Designing a nanobody against a bacterial acetyltransferase

The target is a bacterial acetyltransferase, or possibly one domain of it. Its site combines two helices and their connecting loop, rich in histidines, with a loop and strand near the C-terminus.

Target sequence: MNANVITADIRYTDWLISHDPHVPAHWVKRCLSAGEYIITLTDAEPAGFLRYSWFWGVIPYMDMIWVIPQYRRRGIGGLLFQRWETAMREQQATQLMTSSVADEKEPQQFHRSNGFREAGAISFGKFQPQSEVFLIKDL

Starting nanobody: EVQLVESGGGQVETGGSLRLSCQASGSFSEFTQLAWFRQRPGKEREFVATIELFPPTETYGSSVKGRFTISRDNAKSTVYLQMNSLKPEDTAVYYCYANLHRYQSWGQGTQVTVSS

This is the structural model for those sequences.
């Protein structure tokens, strides 16, 4: 199994809309046009993605990382993160940010294993009943 | 918590049409996106059509664009998928999907079978 990590382009639009339903389709397209999706290809087929943006224009914010269930526990998530961190350092970032819902243990565990620490939480009330925990990593 | 129930699936010959319906247990005015997905035999679940509410926008998968139309009726809390010019490769379980930021709801699915 050969894994490759690339910045996604328009060829992957349908695949990303299908596999990243957490945001509206117009947002998927916006992130694609900004080069803010990276994906893994396993045997030339997409196997996972990382979507990010620039908080305040200067802090890379990992908004979502996801791997097709059949490829989980094979290091693909770590590869996506490592490639993303490398790219952000090359663009002179000095801090990374991410978040997850307070009662989701697996994402928080993944972030801590990659060197993130908790930095606060936001309550969105009715909009999102569970608090969102924000995490940062100094580079 | 919004519950979604699909209906309108069934068997149809190649070239035929079907209209799928999805009834929600609550108001659509709070959702940012409503959609139909499908899972073809042996394939991953894939989007078919999405309809966004703010701004109002429709997006279609490349394999169905021009043949399928998504629409909604807010008064009935219902989203529809009009499927025309059906092909055997459209055979799948079709799922209704609703997104309100961190809350997503999926229907149980309705089978569409397109015979040669």

All structures and effects on binding described here are computed, not measured. Residues are numbered sequentially along each chain, not by an antibody scheme.

At the start, the binder's framework meets target Asp14, Ile17, Ser18 and His19. Its CDR1 and CDR2 loops cover target Pro24, Ala25, His26 and Lys29, while CDR3 reaches Pro21, Phe127, Gln128 and Glu132.

The first variant carries the binder mutations E52D, L100R and Y103V. Glu52 in CDR2 lies against target Pro24 and His26, hydrogen bonding to the latter, while Leu100 and Tyr103 in CDR3 make no lasting contact. Predicted affinity increases, and this becomes the running best. Asp52 adds contact with target Ala25 and bonds to the backbones of Ala25 and His26, although binder Gln33 and Asn99 lose hydrogen bonds. The shorter acid may fit this stretch of backbone better, but the other mutations could also contribute.

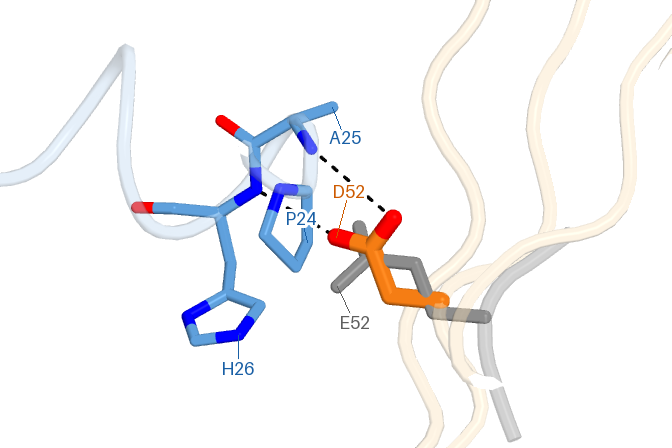
E52D beside target Pro24, Ala25 and His26, with the old side chain gray, the new one orange and target residues blue. Only one of the repeated predictions is pictured each time, with dashes for its possible hydrogen bonds; the text counts only contacts that most of the models share.

The next variant combines T50A and T59F in CDR2 with R102E in CDR3. Thr50 grazes target Ile17 and Ala25, Thr59 hydrogen bonds to target Lys29, and Arg102 to target Gln128. Predicted affinity decreases sharply, and no reliable bound structure emerges. Plausible causes include losing the Thr59 hydroxyl and placing a negative charge near target Glu132.

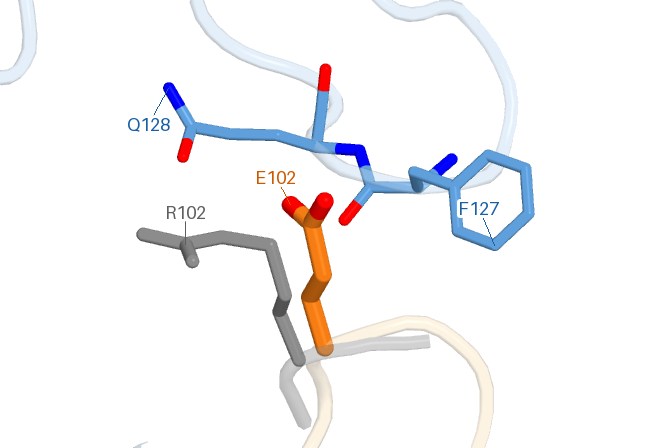
R102E overlaid on the earlier pose, near target Phe127 and Gln128.

D52Q and Y97I replace two residues that bond to target backbone, Asp52 at Ala25 and His26, and CDR3's Tyr97 at Pro21. The result is a large decrease in predicted affinity. Gln52 bonds to His26 but no longer to the backbone, and Ile97 makes no steady contact. New hydrogen bonds from binder Gln33 and His101 apparently cannot make up for those lost.

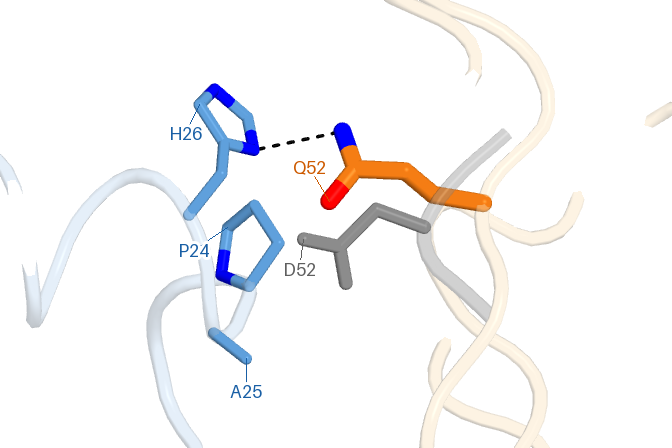
D52Q with target Pro24, Ala25 and His26.

T59L removes the hydroxyl that bonds to target Lys29, while Q104M alters a CDR3 residue that skims target Pro21 and His22. Predicted affinity decreases. Leu59 rests against target Ala25 and Lys29, and Met104 against Pro21 and His22. The added nonpolar contact seems to be worth less than the polar groups it replaces.

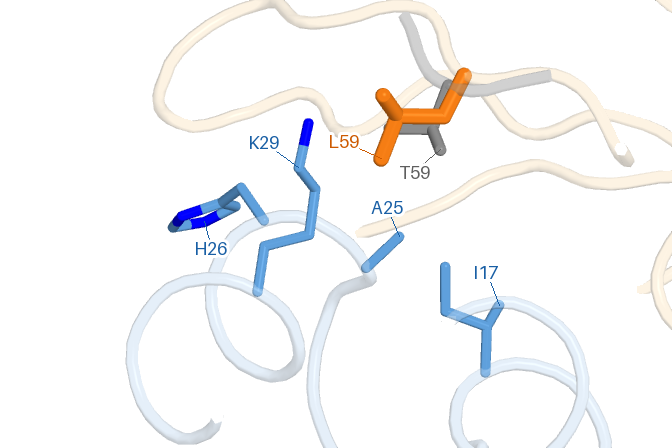
T59L among target Ile17, Ala25, His26 and Lys29.

D52F, F54V and P55K all lie in CDR2 around target His26, which Asp52 bonds to, Phe54 brushes and Pro55 leans on. Predicted affinity decreases steeply, leaving no trustworthy model of the complex. A phenyl ring cannot reproduce the aspartate's hydrogen bonds and may crowd the helix, though its effect is not isolated.

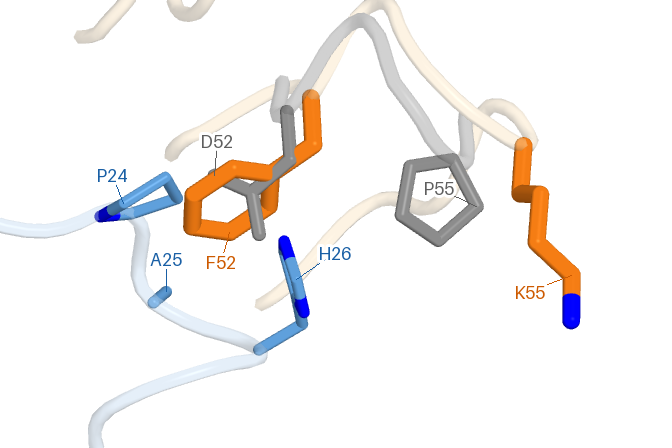
D52F and P55K overlaid on the earlier pose, near target Pro24, Ala25 and His26.

Another variant brings D52G, P55T and Y97S, changing two partners of target His26 and the tyrosine that bonds to target Pro21. Here predicted affinity decreases. Thr55 gains a hydrogen bond to His26, but Gly52 and Ser97 have no stable contacts, and binder Thr59 lets go of target Lys29. The shortened residues probably cannot reach the target backbone.

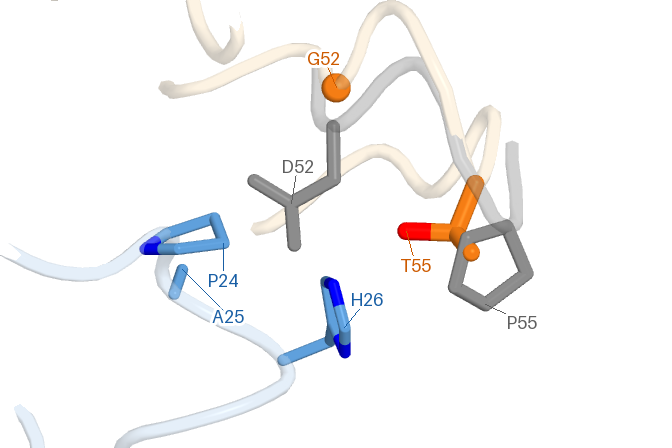
D52G and P55T with target Pro24, Ala25 and His26.

D52G and Y97I next accompany F54S, replacing the same two backbone partners and a ring at the edge of target His26. Predicted affinity decreases greatly. Gly52 and Ile97 lack steady contacts, Ser54 remains peripheral, and binder Thr59 again loses target Lys29. This suggests that Asp52, Tyr97 or both matter, without separating them.

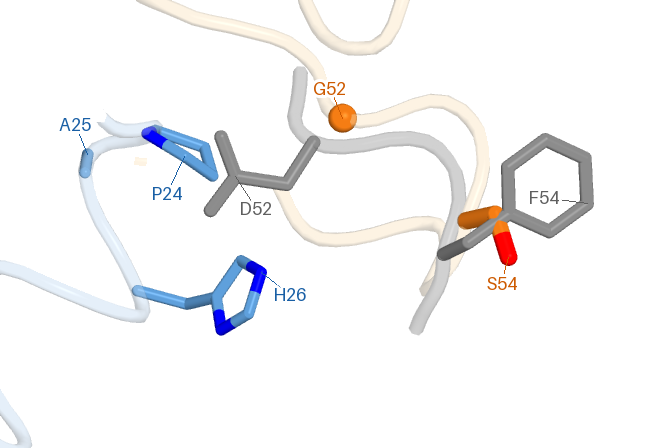
D52G and F54S with target Pro24, Ala25 and His26.

P55L and Q104Y enlarge the proline against target His26 and the glutamine close to target Pro21 and His22. A large decrease in predicted affinity follows, and the binder cannot be placed with confidence. Tyrosine may be too bulky here, or losing proline may alter CDR2, but there are no contacts to decide between these ideas.

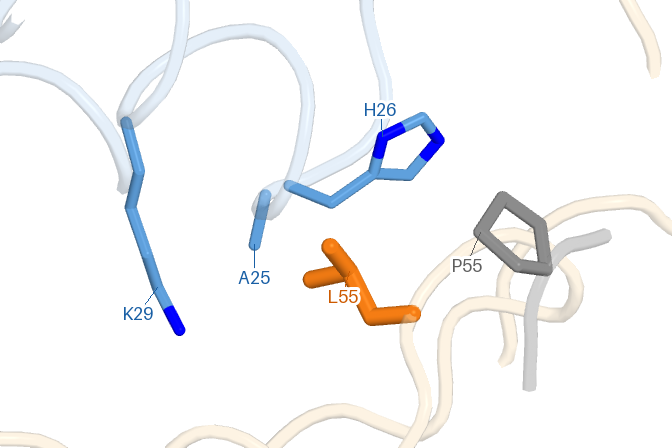
P55L overlaid on the earlier pose, near target Ala25, His26 and Lys29.

Q33L changes a CDR1 residue in light contact with target Pro21, Val23, Pro24 and Ala25, and R102S changes the partner of target Gln128. Predicted affinity decreases sharply, with no dependable binding geometry. Leucine's side chain cannot hydrogen bond and serine lacks arginine's reach and charge, so either could be responsible.

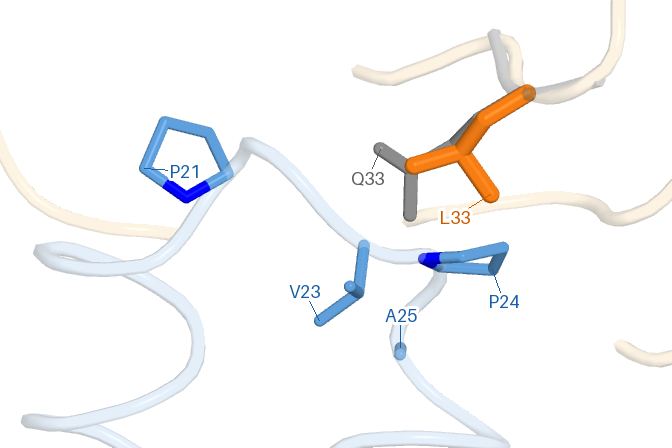
Q33L overlaid on the earlier pose, near target Pro21, Val23, Pro24 and Ala25.

P55I comes with N99G and H101G in CDR3. Pro55 touches target His26, Asn99 grazes target Pro21 and His22, and His101 lies against target Lys126 and Phe127. Predicted affinity decreases by a wide margin, and the binder's position is uncertain. Two glycines likely loosen CDR3 as well as stripping it of contact surface.

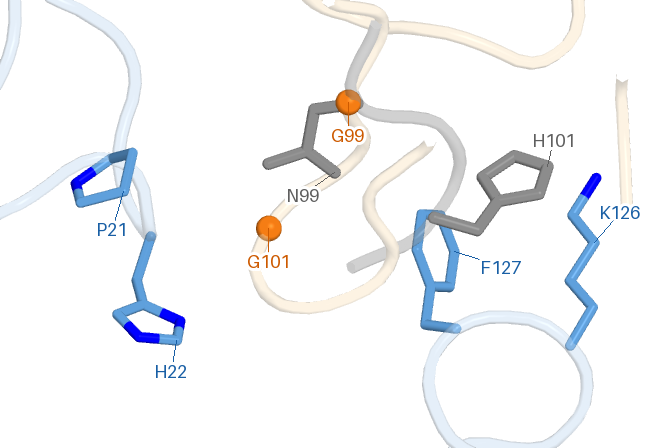
H101G and N99G overlaid on the earlier pose, near target Pro21, His22, Lys126 and Phe127.

P55L is now paired with H101F, replacing the proline on target His26 and the histidine on target Lys126 and Phe127. Predicted affinity increases, and both mutations join the running best. Leu55 keeps the His26 contact, while Phe101 settles against target Phe124 and Phe127. Binder Arg102 gains a salt bridge with target Glu132, and binder Phe47 a contact with target Ser18. A nonpolar ring plausibly suits the two target phenylalanines better than histidine does. Leu55 is evidently tolerable, which casts suspicion on Q104Y in the earlier pairing.

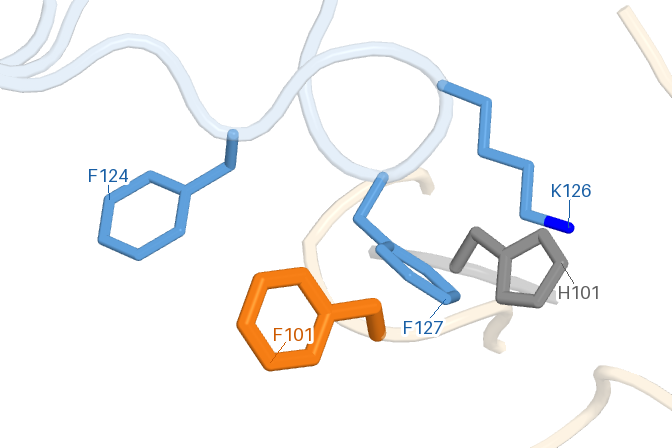
H101F with target Phe124, Lys126 and Phe127.

On this background come Q33N, L55I and P56N. Gln33 lightly touches target Pro21 and Val23 through Ala25, Leu55 rests on target His26, and Pro56 in CDR2 has no regular partner. Predicted affinity is essentially unchanged, and the mutations are not kept. Asn33 meets Pro24 and Ile55 retains His26, but binder Asp52 loses Ala25 and binder Thr59 sits less closely against target Lys29. The gains and losses may cancel.

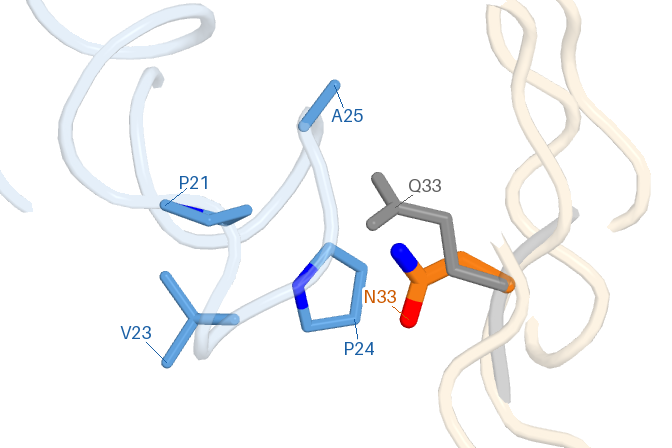
Q33N with target Pro21, Val23, Pro24 and Ala25.

T59D, F101Y and R102T span both parts of the site. Thr59 contacts target Ala25 and Lys29, Phe101 the two target phenylalanines, and Arg102 target Gln128 and Glu132. Predicted affinity decreases steeply, and no convincing complex forms in the model. Threonine cannot keep the salt bridge, and all three variants replacing Arg102 fare very poorly, which implicates it despite their other mutations.

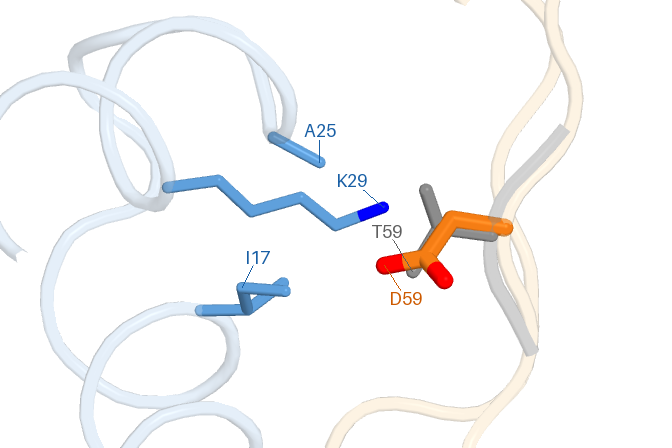
T59D overlaid on the earlier pose, near target Ile17, Ala25 and Lys29.

T50S, L55V and R100K each preserve side-chain character. Thr50 brushes target Ile17 and Ala25, Leu55 lies on target His26, and Arg100 skims target Lys126 and Phe127. There is a large decrease in predicted affinity, with no reliable placement of the binder. The modest contacts involved do not explain so great a loss.

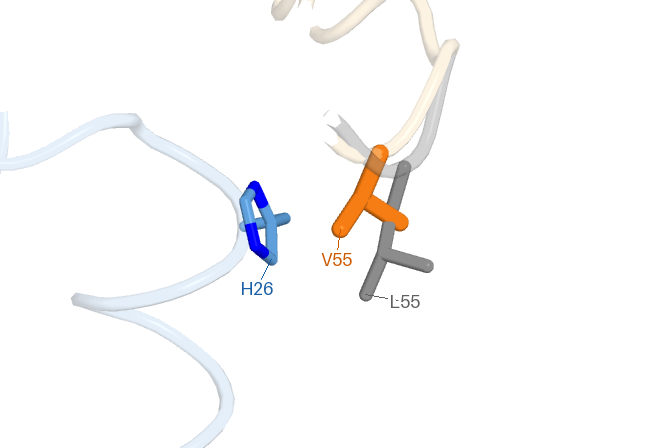
L55V overlaid on the earlier pose, near target His26.

L55I and Q104E alter the leucine on target His26 and the glutamine bordering target Pro21 and His22. Predicted affinity increases, making this the running best. Ile55 stays against His26, and Glu104 hydrogen bonds to His22. Binder Gln33 gains bonds to the target backbone at Pro21 and Ala25, and binder Arg100 meets target Phe127. In exchange, binder Asp52 loses Ala25, and binder Glu30 loses a salt bridge with target Lys126. A carboxylate is a good acceptor for histidine, so Glu104 is a plausible source of the gain, though it is not tested alone.

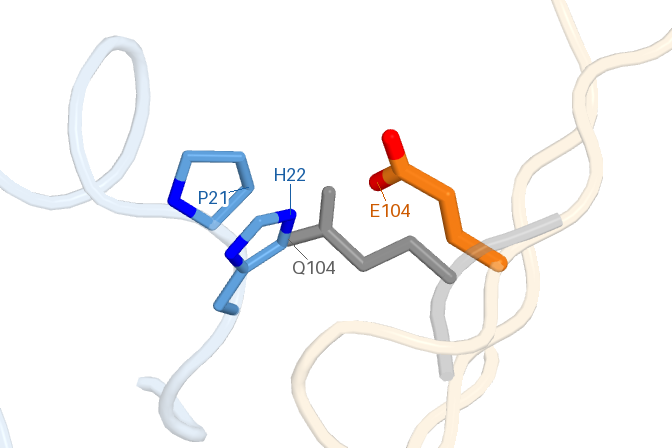
Q104E with target Pro21 and His22.

This variant is the best overall, carrying E52D, P55I, L100R, H101F, Y103V and Q104E. Its predicted affinity is far above that of the start, and its interface is modelled with confidence.

Final nanobody: EVQLVESGGGQVETGGSLRLSCQASGSFSEFTQLAWFRQRPGKEREFVATIDLFIPTETYGSSVKGRFTISRDNAKSTVYLQMNSLKPEDTAVYYCYANRFRVESWGQGTQVTVSS

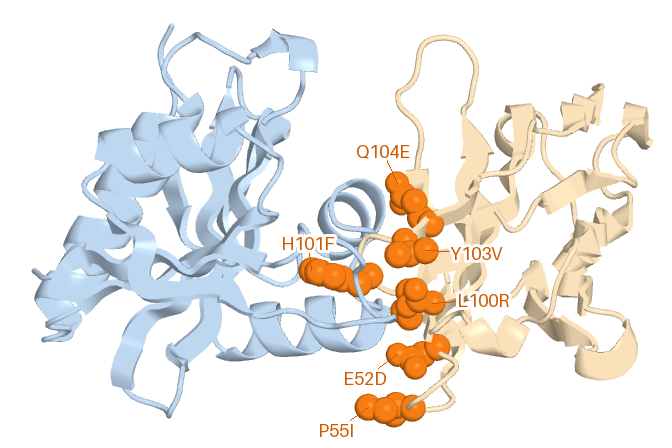
The final complex, with the target pale blue, the binder pale orange and side chains that differ from the start as orange spheres.

Against this target, the predictions favor well-placed polar groups around a small aromatic contact. In CDR2, they favor a short acid at 52 and leucine or isoleucine at 55, both against target His26, with threonine retained at 59. In CDR3, they favor phenylalanine at 101 beside target Phe127, which binder Arg100 also touches, arginine at 102 for target Gln128 and Glu132, and glutamate at 104 for target His22. Binder Gln33, Tyr97 and Asn99 hold the loop around target Pro21. Framework residues Phe37, Glu44, Phe47 and Ser62 cover the target helix from Asp14 to His19, though their importance is untested.

The changes to avoid, all judged from combined mutations, are glycine, glutamine or phenylalanine at 52, nonpolar residues at 33 or 59, glycines at 99 and 101, methionine or tyrosine at 104, and the loss of Tyr97 or Arg102.